How does a binder grip a surface of helices and loops where greasy side chains lie among charged and polar ones? It has to cover exposed carbon without stranding polar groups that would otherwise bond to water. Here the target is a lysozyme inhibitor LprI family protein from Xanthomonas, and the binder is a nanobody. All structures and binding effects are computational predictions, with no experimental measurement behind them.

Target sequence: MCVNESRGATPNILDCNAEEYKYQDSRLNGVYRSVMAQLDAAKKQKLLSEERAWIVKRDQLCNLNGQLGGGQAEDIEESSCRLNATARRADELEGRQASR

Starting nanobody: EVQLVESGGGLVQPGGSLRLSCAASGSIFNVSAMAWYRQAPGKGRELVAGITRRGFLYYADSVKGRFTISRDNAKNTLYLQMNSLRPEDTAVYYCAFLLIRLGEFRRYLYWGQGTLVTVSS

Structure prediction before any mutation:
């Protein structure tokens, strides 16, 4: 993780969150493809529907809609929420591979 | 389940100061954000000031430069220092805690009971 000790430098935190999100998103996509490769057509379609629904739910959870004023503080909380939710989803899908 | 209790409200003359406190029933370390809202008679509830878990701040334009939000994690308490008070600041002030539970895909906004601030000659 980037230095959270940015000492109040908001751009550094947003940049760090963007970098971590890029990593977790790439990780999630990789695990998703690996799980998909192991599924028959019906189960592939089910997983696709699950991931589309998950994306909608993540965005609903993490979009604060002005609850913290719509500025930098809100941007940081929204980006932190999205990256952490994405990391958790990747962990969940990795768990499916392990518990087959 | 989080319980919040505000205190520090009262009657004050214009130009005066008050410090509001919001005591939480547990550690505030894990909440995503904490905020003060206010509701004047006949008006909707408006966000006044907020502080995120990492310490980033928001202030409504109407209070910027006069109000300061802060917290004390050791005391599980959120504060609002209100200086240069104006009659327009008269309202019931509420603290609110935002908690995001990723495992449940749920967002919770917990509210205190409110504390009345009256700014009047």
């Amino acid at each position: 993780m980037c230095v959270n000790e940015s000492r109040g430098a908001t751009p550094n935190i947003l940049d760090c969150n963007a970098e971590e999100y890029k990593y977790q998103d790439s990780r999630l996509n990789g695990v998703y493809r690996s799980v998909m490769a192991q599924l028959d057509a019906a189960k592939k379609q089910k997983l696709l529907s699950e991931e589309r629904a998950w994306i909608v739910k993540r965005d609903q959870l993490c979009n604060l809609n002005g609850q913290l004023g719509g500025g930098q503080a809100e941007d940081i909380e929204e980006s932190s929420c999205r990256l952490n939710a994405t990391a958790r989803r990747a962990d969940e899908l990795e768990g499916r591979q392990a518990s087959r | 389940e989080v319980q919040l209790v505000e205190s520090g409200g009262g009657l004050v003359q214009p130009g005066g100061s008050l410090r509001l406190s919001c005591a939480a029933s547990g550690s505030i370390f894990n909440v995503s954000a904490m905020a003060w809202y206010r509701q004047a008679p006949g008006k909707g509830r408006e966000l006044v000031a907020g502080i995120t878990r990492r310490g980033f701040l928001y202030y409504a334009d109407s209070v910027k430069g006069r109000f300061t939000i802060s917290r004390d994690n050791a005391k599980n308490t959120l504060y609002l220092q209100m200086n240069s008070l104006r009659p327009e600041d008269t309202a019931v002030y509420y603290c609110a805690f935002l908690l995001i539970r990723l495992g449940e895909f749920r967002r919770y906004l917990y509210w205190g009971q409110g504390t009345l601030v009256t700014v009047s000659s």

Numbering runs sequentially along each chain, without an antibody scheme. Each variant carries one nanobody mutation and is compared with the parent sequence, the best design up to that point.

## Position 30 in CDR1

What is the predicted effect of Asn30Ser on binding?

Result: Positive, and strongly so. Neither residue touches the target steadily, but the nanobody shifts its pose. Framework Tyr37 moves its hydrogen bond from the backbone of target Gln67 to that of Leu68 and packs against that leucine. Binder Ala33 and Leu47 leave Leu68, with Leu47 now meeting target Ala73. The benefit appears indirect, and Ser30 joins the parent sequence.

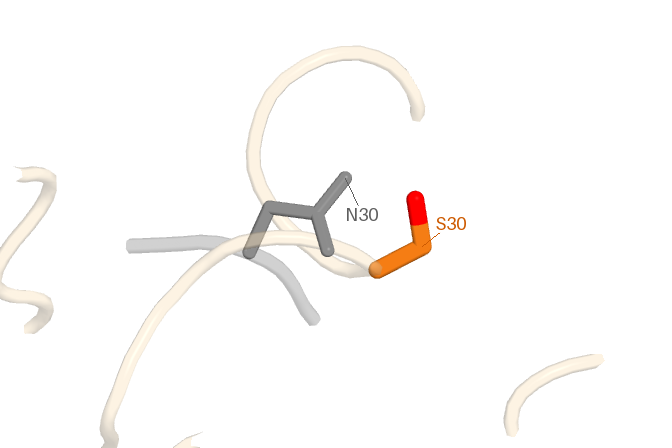
Asn30Ser has no target residue close enough to draw; close-ups show the old side chain in gray, the new in orange and target residues in blue. Only one of the repeated predictions is pictured each time, with dashes for its possible hydrogen bonds; some don't hold up in repeat predictions, and the text doesn't count them.

## Position 106 in CDR3

How is Arg106Ser predicted to change binding?

Result: It erodes binding severely. Both residues only graze target Leu61, so local contacts do not explain the loss. Farther away, binder Tyr58 and Tyr59 lose hold of target Gln72, the former its packing and the latter its backbone hydrogen bond.

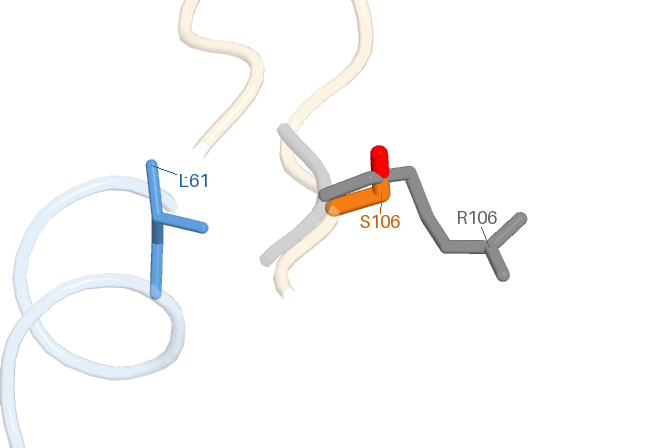
Arg106Ser is shown beside target Leu61.

## Position 58 in CDR2

Would one expect the Tyr58Leu variant to bind less well than the parent sequence?

Result: Yes, much weaker binding is anticipated. The tyrosine spans target Ile13, Gln72, Ala73 and Ile76, whereas leucine reaches only Ala73, and the neighbouring Tyr59 hydrogen bond disappears. Hydrophobicity alone seems insufficient without the ring's breadth.

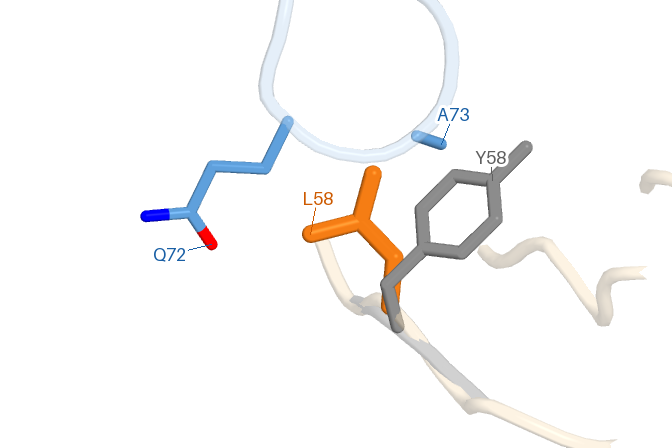
Tyr58Leu is shown with target Gln72 and Ala73, the old binder laid onto the new pose.

## A polar side chain at 58

What is the computed effect of Tyr58Asn?

Result: Negative, by a wide margin. Asparagine hydrogen-bonds to the backbone of target Leu68 and Gly69, but gives up the ring's packing. The pose shifts and the Tyr59 bond breaks. The new polar contacts apparently cannot repay the loss of buried nonpolar surface.

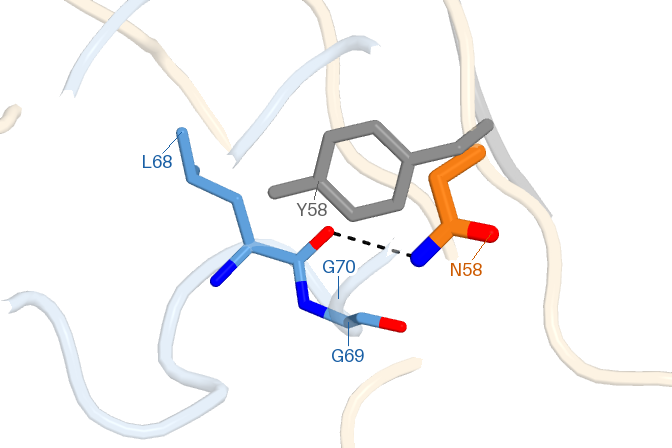
Tyr58Asn is overlaid in the new pose with target Leu68, Gly69 and Gly70.

## Position 55 in CDR2

What does Gly55Leu do to modelled binding?

Result: It weakens it greatly. Neither residue makes a steady target contact, yet the pose slips toward the starting arrangement, with binder Tyr37 bonded to target Gln67 again. Glycine may allow a backbone turn that leucine resists.

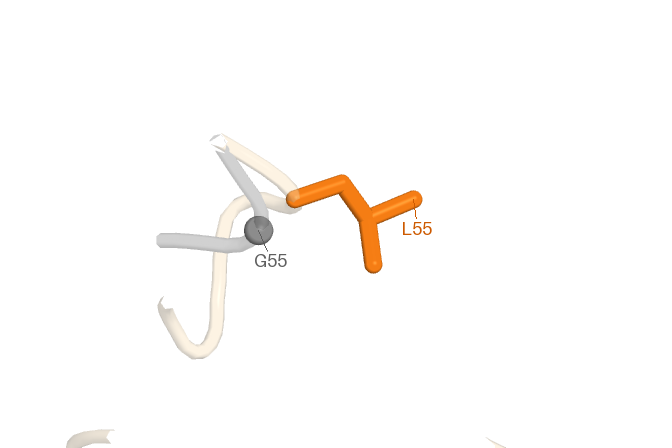
Gly55Leu is overlaid in the new pose, with no target residue near enough to draw.

## Position 57 in CDR2

Should we anticipate weaker binding from Leu57Tyr?

Result: Yes, far weaker binding is predicted. Leucine brushes target Gly8 and Ile13, while tyrosine finds no steady partner, and binder Tyr59 loses its bond to target Gln72. The bulky ring may unsettle this stretch of CDR2.

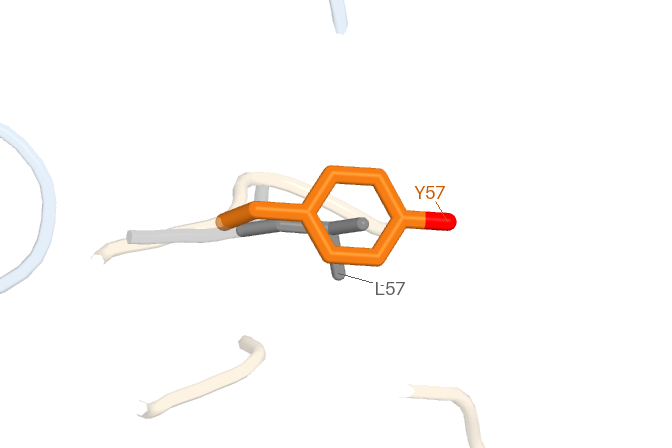
Leu57Tyr is overlaid in the new pose, with no target residue within drawing range.

## Proline at 57

What is the predicted effect of Leu57Pro?

Result: Positive. Proline makes the same faint contacts with target Gly8 and Ile13, so added packing does not explain the gain. Its compact ring restricts the backbone and may steady the adjacent Tyr58 and Tyr59. Pro57 joins Ser30 in the parent sequence.

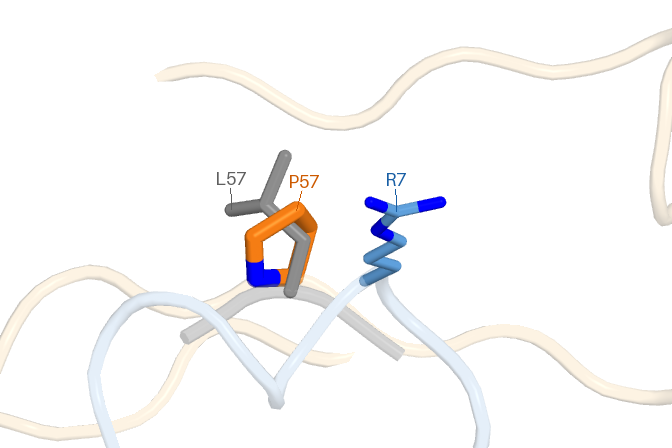
Leu57Pro is shown near target Arg7.

## Alanine at 58

How does Tyr58Ala change predicted binding?

Result: It erodes it sharply. A methyl group only skims target Ala73 where the ring covered a whole patch, and binder Leu47 and Tyr59 both release target Gln72. As with leucine and asparagine, the missing aromatic surface is the likely cause.

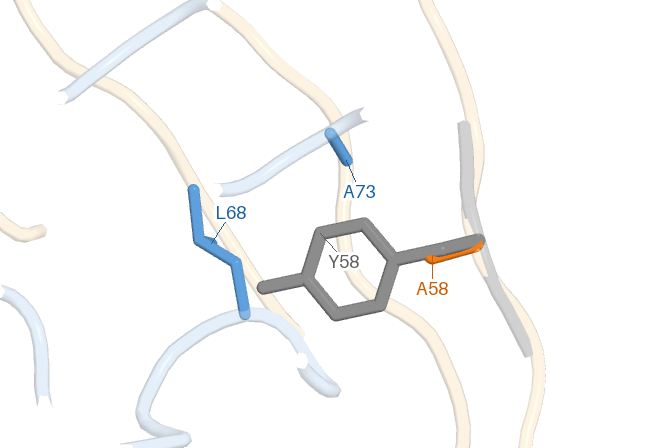
Tyr58Ala is overlaid in the new pose with target Leu68 and Ala73.

## Position 102 in CDR3

Would one expect Leu102Met to bind less well than the parent sequence?

Result: Yes, weaker binding is anticipated. Methionine retains leucine's contacts with target Asn84, Ala85 and Arg88 and even adds Cys81. The wider reach does not help, perhaps because a flexible chain costs more to immobilize than a branched one.

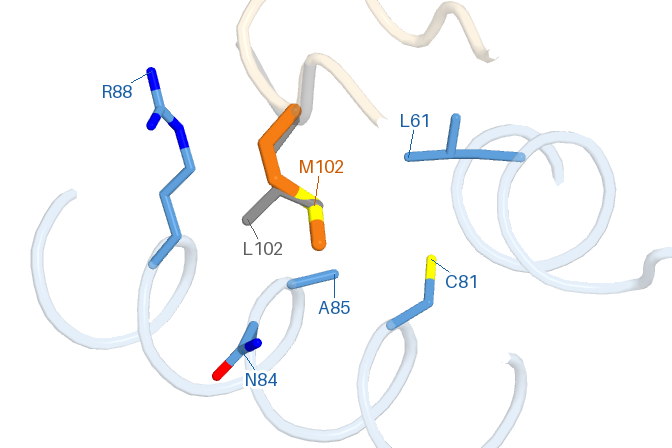
Leu102Met is shown among target Leu61, Cys81, Asn84, Ala85 and Arg88.

## Position 105 in CDR3

What is the modelled effect of Phe105Trp?

Result: Neutral. Both rings lie against target Trp54, Lys57 and Leu61, and tryptophan also reaches Arg58. This helical face seems to accept a larger aromatic without rewarding it, so Phe105 stays.

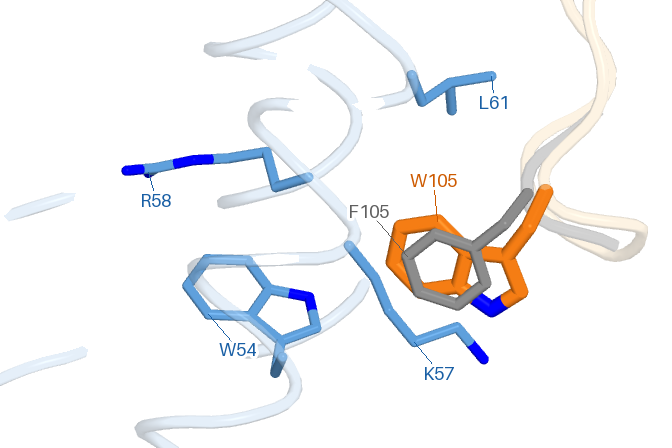
Phe105Trp is shown with target Trp54, Lys57, Arg58 and Leu61.

## Position 59 in CDR2

How is Tyr59Thr expected to change binding?

Result: It reduces binding greatly. The backbone hydrogen bond to target Gln72 vanishes, the pose shifts, and binder Tyr37 loses target Leu68. Threonine has the same backbone groups, so the tyrosine side chain probably helps position them.

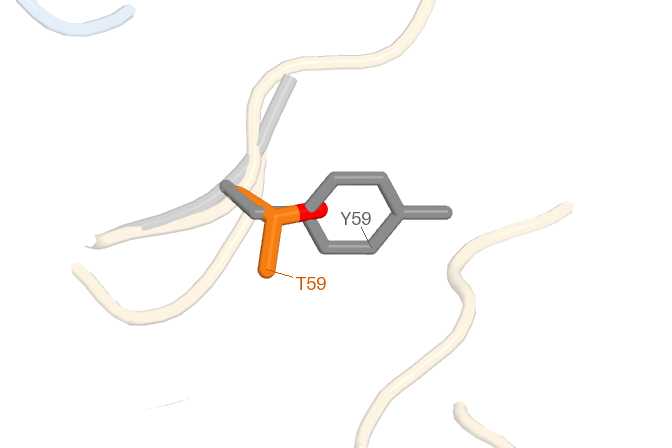
Tyr59Thr is overlaid in the new pose, with no target residue close enough to show.

## Methionine at 105

Should the Phe105Met variant bind less well than the parent sequence?

Result: Yes, much weaker binding is predicted. Methionine keeps phenylalanine's partners and adds target Arg58, just as tryptophan does, yet binder Leu47, Tyr58 and Tyr59 all lose target Gln72. A flat, rigid ring here may help seat the whole nanobody.

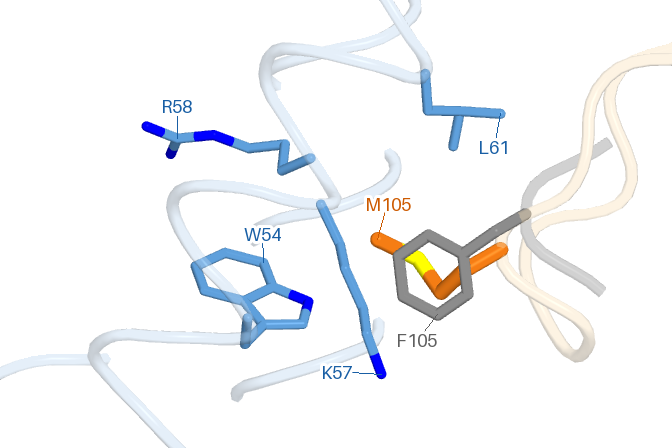
Phe105Met is shown against target Trp54, Lys57, Arg58 and Leu61.

## Position 33 in CDR1

What is the computed effect of Ala33Asn?

Result: Negative. Alanine rests against target Glu77, and asparagine adds a hydrogen bond to it. However, binder Tyr37 stops packing against target Leu68, and binder Leu109 leaves target Gln67. The extra bulk and the cost of shedding water may outweigh the new bond.

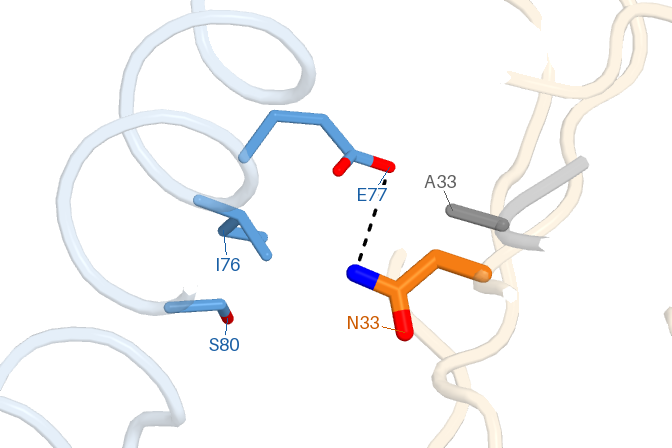
Ala33Asn is shown with target Ile76, Glu77 and Ser80.

## Position 52 in CDR2

What does Thr52Tyr do to predicted binding?

Result: It erodes it heavily. Threonine touches target Ile13, whereas tyrosine lies against Ile76 and Glu77. Binder Tyr58 also loses Ile13, and the Tyr59 bond breaks, suggesting that a large ring here crowds its neighbours out of place.

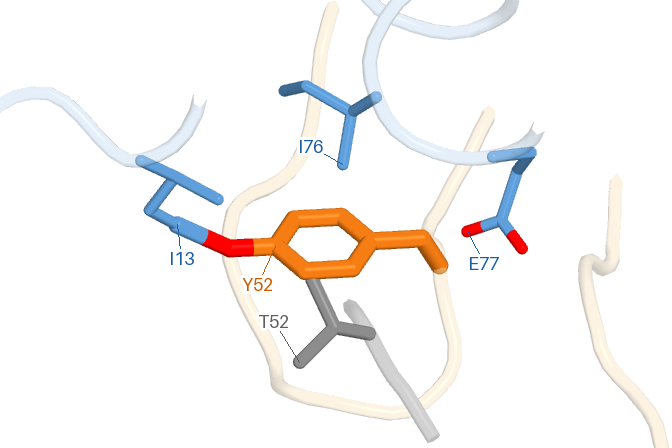
Thr52Tyr is shown with target Ile13, Ile76 and Glu77.

## Leucine at 59

Would one anticipate weaker binding from Tyr59Leu?

Result: Yes, weaker binding is expected, though the drop is smaller than with threonine. Again the bond to target Gln72 goes, the pose shifts, and binder Tyr37 releases target Leu68. An aliphatic side chain appears to be an incomplete substitute for the ring.

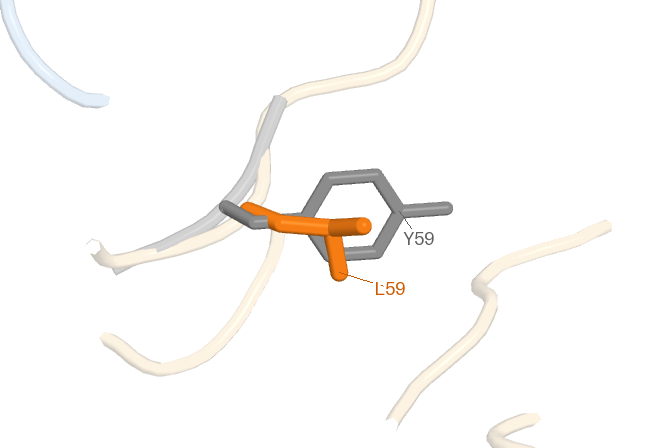
Tyr59Leu is overlaid in the new pose, with no target residue near enough to appear.

## Tryptophan at 59

What is the predicted effect of Tyr59Trp?

Result: Neutral. Tryptophan preserves the backbone bond to target Gln72 that threonine and leucine lose, suggesting that an aromatic ring matters more than tyrosine's hydroxyl. With no clear gain, Tyr59 stays.

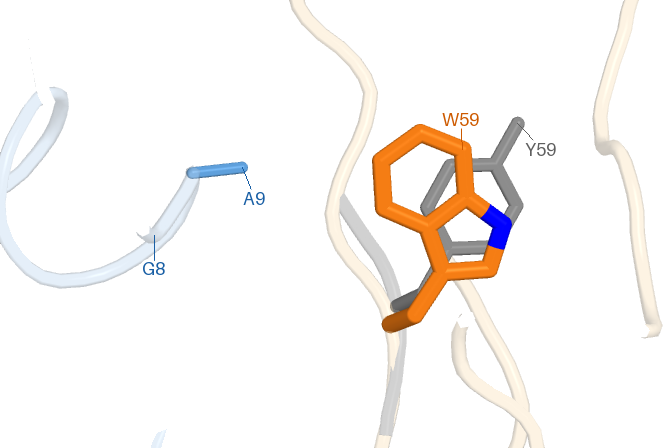
Tyr59Trp is shown near target Gly8 and Ala9.

## What this target wants

The best design is Asn30Ser/Leu57Pro, with a confidently modelled interface and far better predicted binding than the starting nanobody.

Final sequence: EVQLVESGGGLVQPGGSLRLSCAASGSIFSVSAMAWYRQAPGKGRELVAGITRRGFPYYADSVKGRFTISRDNAKNTLYLQMNSLRPEDTAVYYCAFLLIRLGEFRRYLYWGQGTLVTVSS

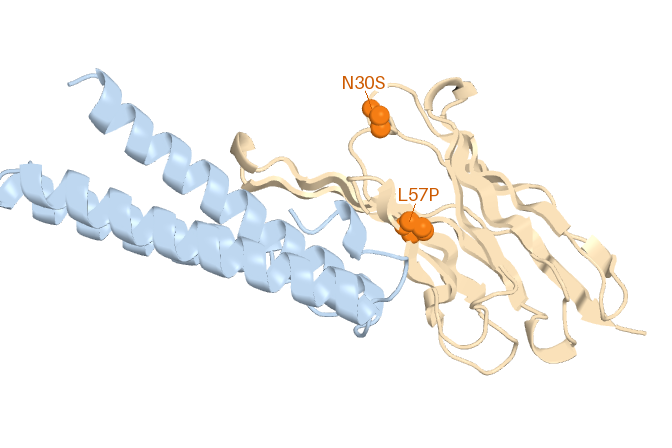
The final complex shows the target in pale blue, the binder in pale orange and the mutated side chains as orange spheres.

The predictions favor aromatic rings at three binder positions. Tyr58 covers target Ile13, Gln72, Ala73 and Ile76. Tyrosine or tryptophan at 59 maintains the backbone bond to target Gln72, a bond missing from many of the weaker variants. Phenylalanine or tryptophan at 105 lies on target Trp54, Lys57 and Leu61.

Around these, the modelled interface uses branched Leu102 against target Ala85 and its neighbours, and Ile100 against target Leu61 and Cys81. Binder Tyr37 bonds to the backbone of target Leu68, and binder Arg107 to that of target Gln60, Leu61 and Asn63. Positions 37, 100 and 107 are not varied here, so their preferences remain open.

The predictions also favor Ser30, Gly55, Pro57 and Arg106, although these make little or no contact. They argue against added bulk at 33, 52 and 55, tyrosine at 57, methionine at 102 or 105, and trading established packing for a new hydrogen bond.